User: How can a small helical protein grip a surface where greasy side chains, which favor burial, lie among polar and charged ones, which need water or a partner? My target is a transposase InsH N-terminal domain-containing protein from Lachnospiraceae, possibly just one domain of it.

Target: MLNNKYYNEFFEIGQQKINFSFFELCLPDDDPVYTLKKVMEELDFSGLLANCSDKGRIGYNPIMMYAVVTYANMRGVRAVDRIVELCERDLAFIWLTKGQRPKRDAFYEFKNKKTDG

Starting minibinder: EKKKIKEKLLKKLIRAQKTLKSEAKMKRILRKKAASDSNSEDVKEALKILEKRTSKFIKKILQINMILIFFNFF

Co-folded model of the target and the binder:
């Protein structure tokens, strides 16, 4: 399929956008996180999503998890516990996750799912 | 070999991250200059080029992170 339901969910394809005035006021419109999401729309996620075809309990959208890890690396953060803190406290990460709060186990499962061979 | 590939990719990630940080700093300077100086044609062009570069480096970081996730490393 050209479009996957994780893709449509993360990029909000076919959804009515809810007006989130808070983010418009507090997260500057030139924040790199917006550029990240736009660039990600152009990518092929078939490799990432191949391990999610049997996704009973992965937890979170794998495209979202990929975006979170990438933005953390752009910010110089690579430790999982630090990334968890950012998702709880950082406005850009909260925007990326839509207020979801992935914990350490979610990142570990995301990481292990990709290497399960 | 798996460890060697991870080290090589991590070096590339660090290099790309440094470039992105440098570009973000330059974008801030150029935006400040464009706001304060009405003769801004050179500044606008430079800002346009820098925005293109930033997108390119973000794509590179994304590619590196996809590979690092594949090797169970971050």
């Amino acid at each position: 399929m050209l479009n996957n339901k994780y893709y449509n969910e993360f990029f909000e394809i076919g959804q009515q956008k809810i007006n989130f005035s808070f983010f418009e006021l507090c997260l500057p419109d030139d924040d790199p996180v917006y550029t990240l999401k736009k660039v990600m729309e152009e990518l092929d996620f078939s490799g990432l999503l191949a391990n999610c075809s049997d996704k009973g309990r992965i937890g979170y959208n794998p495209i979202m998890m990929y975006a979170v890890v990438t933005y953390a690396n752009m910010r110089g953060v690579r430790a999982v516990d630090r990334i968890v803190e950012l998702c709880e406290r950082d406005l850009a990460f909260i925007w990326l996750t839509k207020g979801q709060r992935p914990k350490r186990d979610a990142f570990y499962e995301f990481k292990n799912k990709k290497t399960d061979g | 070999e798996k460890k060697k590939i991870k080290e090589k990719l991590l070096k590339k990630l660090i290099r790309a991250q440094k470039t992105l940080k440098s570009e973000a700093k330059m974008k801030r300077i150029l935006r400040k200059k464009a706001a304060s100086d009405s003769n801004s044609e050179d500044v606008k062009e430079a800002l346009k080029i820098l925005e293109k570069r930033t997108s390119k480096f973000i794509k590179k970081i994304l590619q590196i992170n996809m590979i690092l996730i594949f090797f169970n490393f971050f």

Advisor: It has to match both shape and chemistry, and the starting design has no reliable docking position. Every structure and every shift in binding here comes from computation, not experiment. Each step is compared with the template, the best design so far.

User: What do L20K in the binder's first helix and I58M in its second do?

Advisor: Predicted binding is reduced. One adds charge and the other flexibility, but neither design docks convincingly, so contacts cannot explain the drop. The template stays.

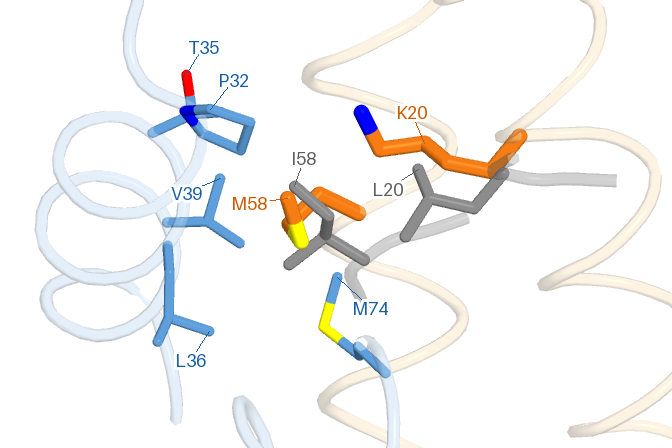
L20K and I58M near target P32, T35, L36, V39 and M74, with old side chains gray, new ones orange and target residues blue. Throughout, dashed lines are the polar contacts of just the one model drawn; some don't hold up in repeat predictions, and the text doesn't count them.

User: And L62D in the second helix, with F74I at the binder's tail?

Advisor: Predicted affinity falls. Aspartate puts a charge in place of a greasy side chain, though without a trustworthy complex the cause is unclear. Both are discarded.

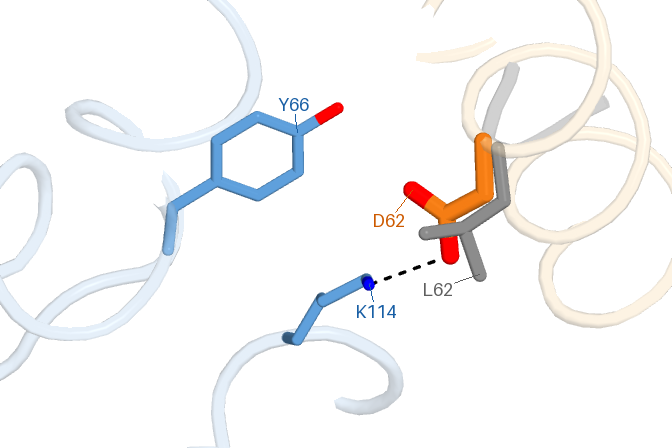
L62D near target Y66 and K114, with the old binder superimposed on the new pose.

User: What about N65T and I69L, a turn apart in the second helix?

Advisor: Predicted binding is greatly improved, and a well-defined complex appears. T65 rests against target Y66 and V69 and hydrogen-bonds to N73, while L69 meets target F110. Threonine's methyl and hydroxyl plausibly suit this mixed patch, though the credit belongs to the pair. This becomes the template.

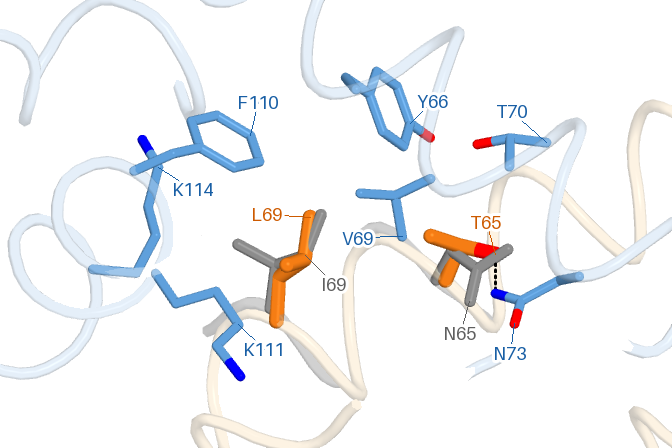
N65T and I69L among target Y66, V69, T70, N73 and F110.

User: Next, Q17N in the first helix and N72G in the tail?

Advisor: Predicted affinity falls. Q17 only grazes target N73, M74 and G76, whereas N17 hydrogen-bonds to the N73 backbone and leans on M74. Glycine, however, gives up N72's contact with target T115 and may loosen the tail. The pair is dropped despite its new hydrogen bond.

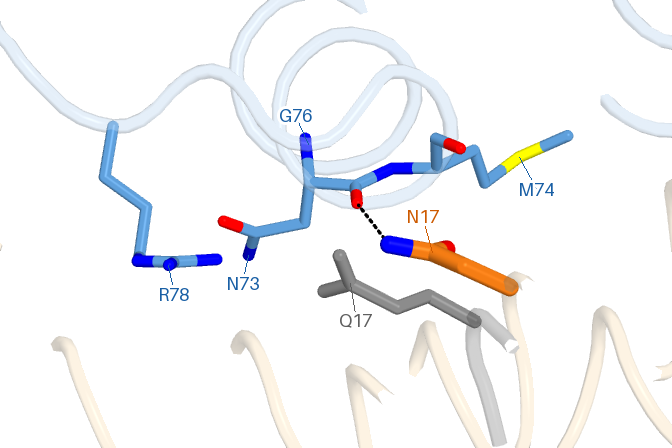
Q17N beside target N73, M74, G76 and R78.

User: How do I61R and L62E fare in the second helix?

Advisor: Predicted binding is sharply reduced. In the template, I61 touches target M74, and L62 nestles among target L36, M40, Y66 and T70, with a backbone hydrogen bond to Y66. The variant no longer docks reliably, probably because burying charges there is costly. The template stands.

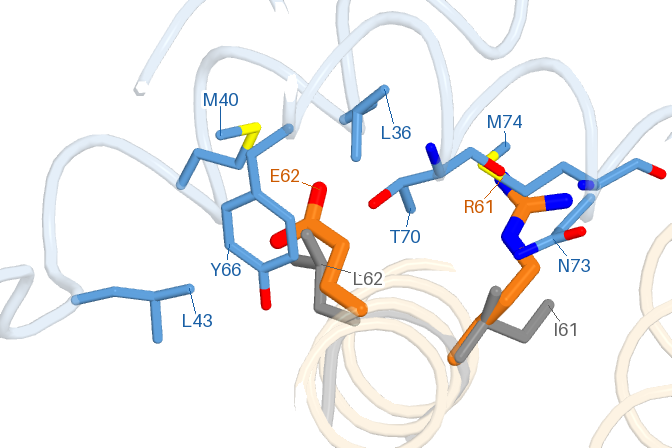
I61R and L62E overlaid on the earlier pose, near target L36, M40, Y66, T70 and M74.

User: Suppose that helix takes I58G and L69W?

Advisor: Predicted affinity falls steeply, and no dependable complex remains. Glycine removes the side chain covering target T35, L36, V39 and M74, and tends to destabilize helices. Tryptophan may be too bulky beside target F110. Either could be responsible, and neither is kept.

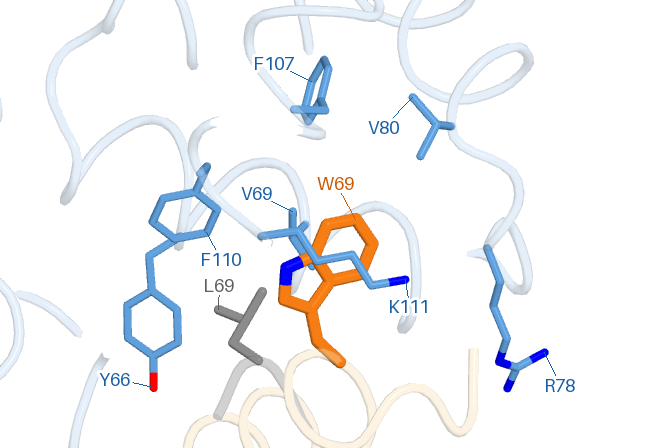
L69W near target Y66, V69, F110 and K111.

User: What of A24T in the first helix and S55A in the second?

Advisor: Predicted binding is improved. T24 reaches target P32, where alanine has no stable contact. A55 skims target T35 and V39 as serine does, but may steady the helix. Binder T54 also gains contact with T35, while binder R31 loses a salt bridge to target D30. Both substitutions enter the template.

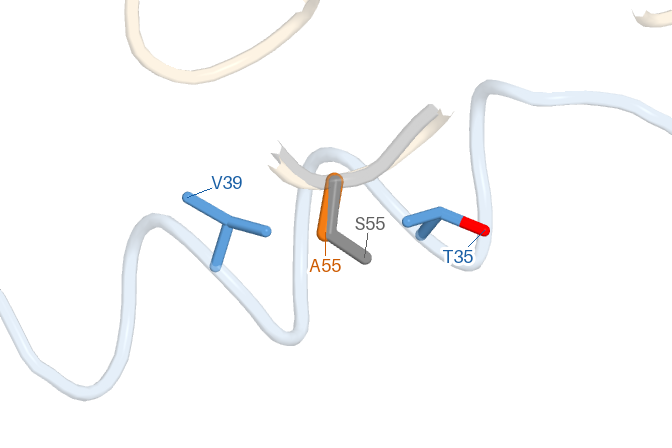
S55A beside target T35 and V39.

User: Then K59S and L62R, in the second helix?

Advisor: There is a large fall in predicted affinity, and the docking becomes uncertain. K59 lies against target V39, and L62's pocket now includes target L43. Serine offers less reach, and arginine would bring charge into greasy surroundings, so that pocket may suit neither sign of charge. The template is retained.

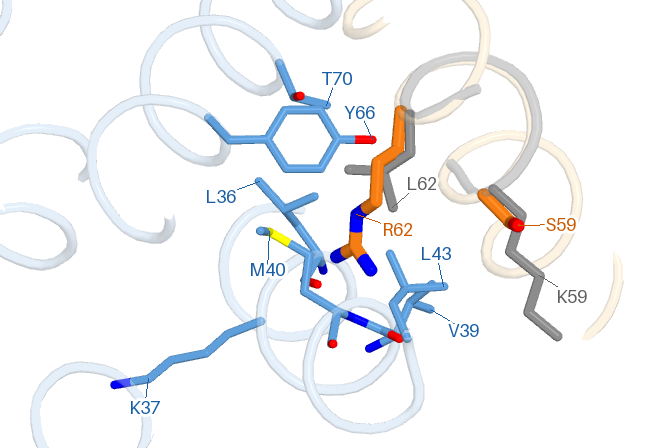
K59S and L62R overlaid on the earlier pose, near target L36, V39, M40, L43 and Y66.

User: What happens with L69I, restoring the original residue, plus F74I?

Advisor: Predicted binding is essentially unchanged. I69 keeps target F110, trading Y66 for V69, K111 and K114. Binder I74 loses phenylalanine's packing against target V69 and K111 but preserves the backbone hydrogen bond to K111. Both positions seem to tolerate isoleucine, unless the effects cancel. Neither is adopted.

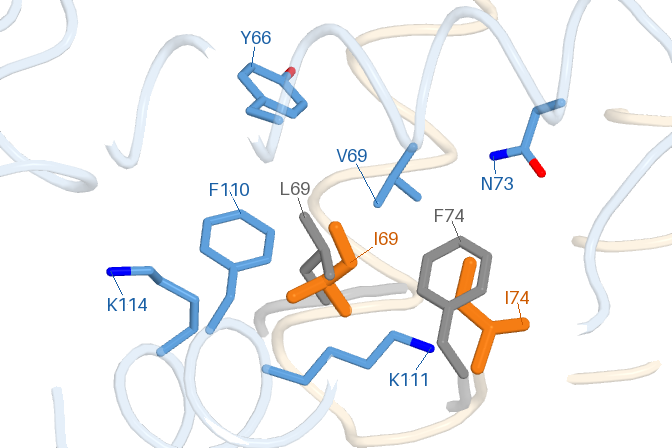
L69I and F74I among target Y66, V69, F110, K111 and K114.

User: And L10Q in the first helix, with F70Y ending the second?

Advisor: Predicted affinity holds about level. Glutamine loses L10's faint contact with target R78, and tyrosine brushes target K114 and T115 just as phenylalanine does. Both positions look peripheral, where polar groups can stay hydrated. The template carries on.

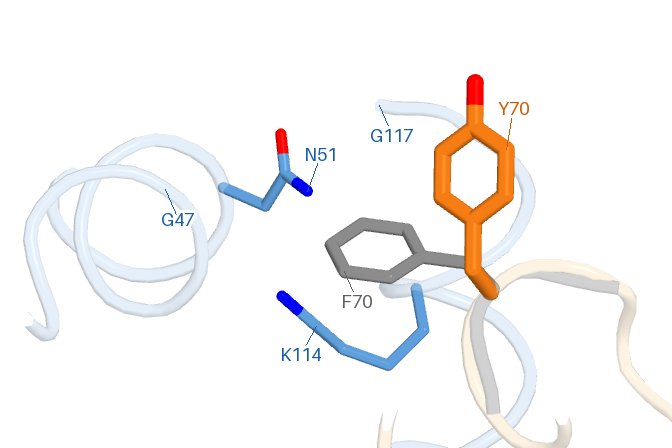
F70Y near target G47, N51, K114 and G117.

User: How about two aromatics, L62F and L69Y?

Advisor: Predicted binding is much reduced. F62 reaches target F45 but loses L36, Y66 and the backbone hydrogen bond. Y69 keeps target F110 and swaps Y66 for K111. Binder F70 gains contacts, while binder T54, M66 and N72 lose some, suggesting that the rings shift the helix. Both are set aside.

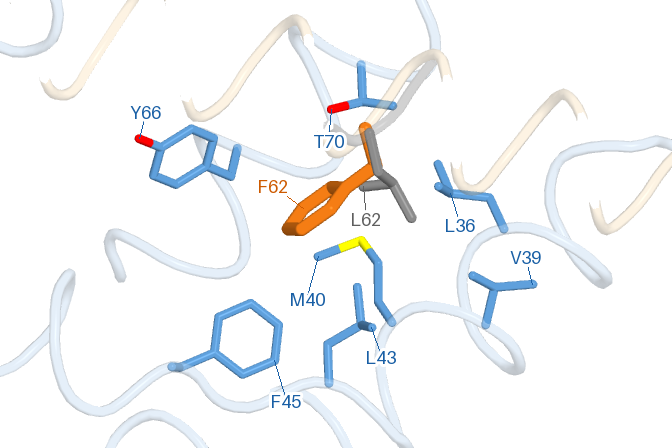
L62F among target L36, M40, L43, F45, Y66 and T70.

User: What do L20V and I61Y do, one in each helix?

Advisor: Predicted affinity drops a long way. L20 and I61 both touch target M74. The shorter valine no longer reaches it, and although Y61 keeps it and adds target N73, binder Q17 loses M74 and G76. A poorer fit around that methionine may be the cause. The template is unaltered.

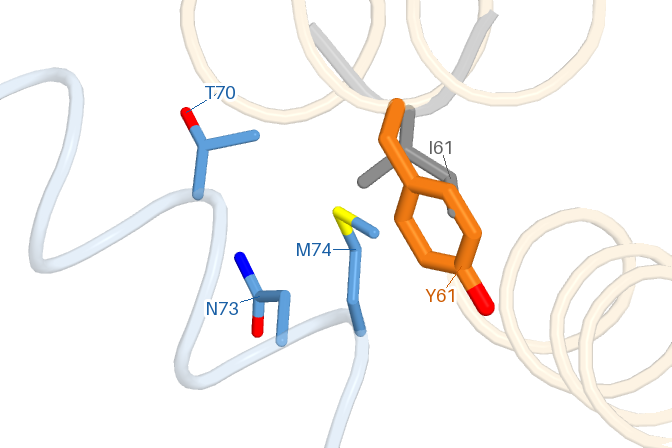
I61Y beside target T70, N73 and M74.

User: And I61S with L62I?

Advisor: Predicted binding is strongly reduced. S61 still touches target M74, and I62 keeps leucine's partners and adds target V39, so local contacts explain little. Elsewhere some contacts form, but binder T65 loses its hydrogen bond to target N73, T54 loses target T35, and M66 loses target L48. The helix may sit differently, and the pair is dropped.

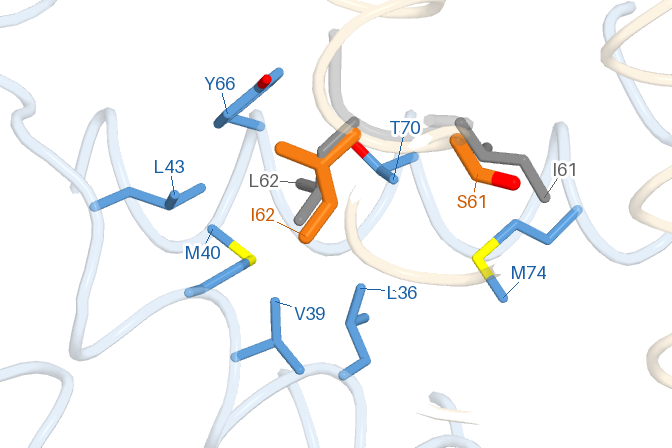
I61S and L62I among target L36, V39, M40, L43, Y66 and M74.

User: What follows from A55P and I61G in the second helix?

Advisor: Predicted affinity plunges, leaving no credible docked position. A55 has only a light touch on target T35 and V39, but proline interrupts a helix's hydrogen bonding. Glycine adds flexibility and removes the side chain facing target M74. The helix itself may suffer, and the template stays.

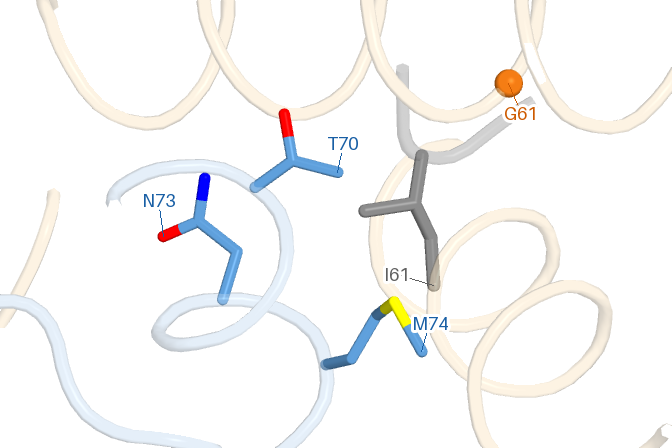
I61G overlaid on the earlier pose, near target T70, N73 and M74.

User: What about F70E and F74M, toward the binder's tail?

Advisor: Predicted affinity rises. E70 grazes target K114 and T115 as phenylalanine does. Binder M74 keeps contact with target V69 and the backbone hydrogen bond to K111, but no longer packs against that lysine. These contacts do not explain the gain, though glutamate might suit the nearby positive charge. Both join the template.

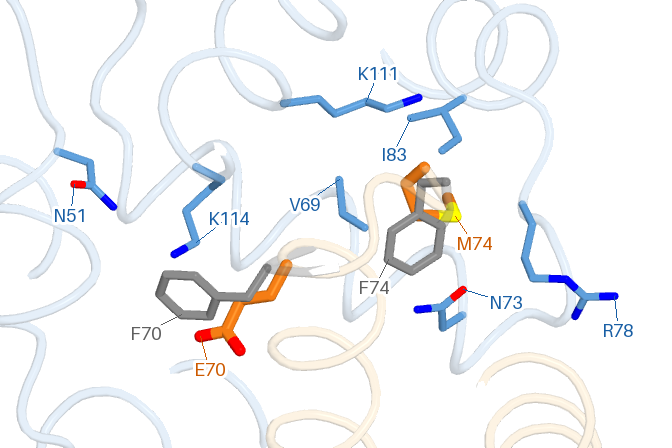
F70E and F74M near target N51, V69, K111 and K114.

User: And L13T in the first helix with L62W?

Advisor: Predicted binding is heavily reduced. T13 only skims target N73, where leucine rests firmly. W62 retains target L43, Y66 and T70 but loses L36 and M40. Binder I61 and L69 gain contacts, while binder Q17, T24 and M66 lose some, so the large ring may push the binder out of place. Neither is kept.

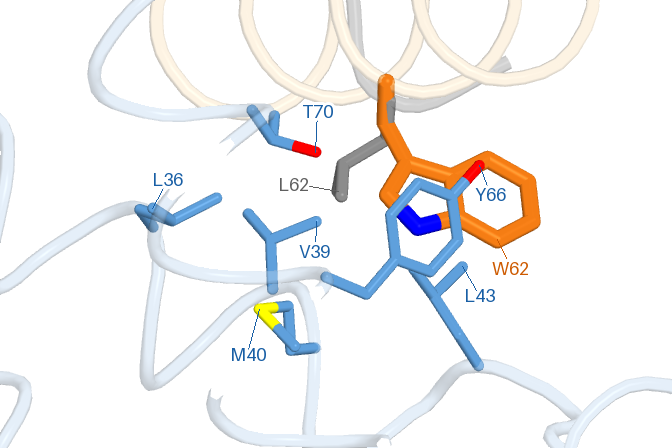
L62W among target L36, V39, M40, L43, Y66 and T70.

User: Which design comes out best overall?

Advisor: The one carrying A24T, S55A, N65T, I69L, F70E and F74M. Its predicted affinity is far above the start's, and its modelled interface is well defined.

Sequence: EKKKIKEKLLKKLIRAQKTLKSETKMKRILRKKAASDSNSEDVKEALKILEKRTAKFIKKILQITMILLEFNFM

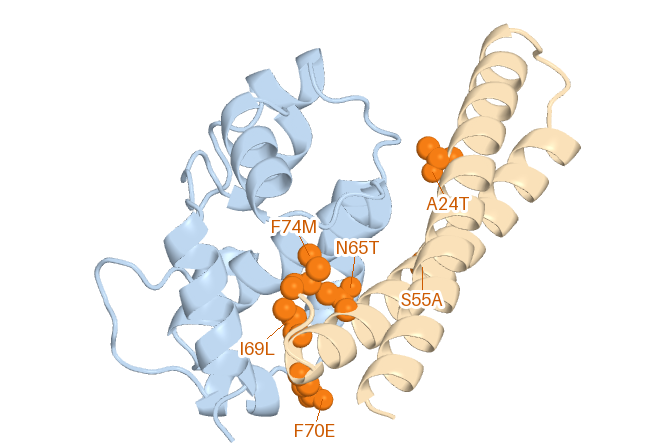
The whole final complex, with the target pale blue, the binder pale orange and side chains that differ from the start as orange spheres.

User: So what does this target want from a binder?

Advisor: The predictions favor an intact second helix presenting medium-sized aliphatic side chains. Binder I58 covers target T35, L36, V39 and M74, I61 also meets M74, and L62 fills the pocket of target L36, M40, L43, Y66 and T70. Farther along, binder T65 combines packing with a hydrogen bond to target N73, binder M66 reaches target L48, and leucine or isoleucine at 69 meets target F110.

The first helix supports this with L13 on target N73, Q17 and L20 on target M74, and T24 on target P32. At the rim, binder R28 and R31 form salt bridges with target D30 and D29. Binder position 70 accepts a negative charge, and the backbone at 74 holds target K111 with phenylalanine, isoleucine or methionine.

Because substitutions come in pairs, individual blame is an inference. Still, the predictions argue against charges or aromatic rings at binder positions 61 and 62, large rings at 69, shorter side chains at 13, 20 and 61, and glycine or proline within the second helix. Even isoleucine at 62 appears only in a design with weaker predicted binding, so leucine is the best-supported choice there.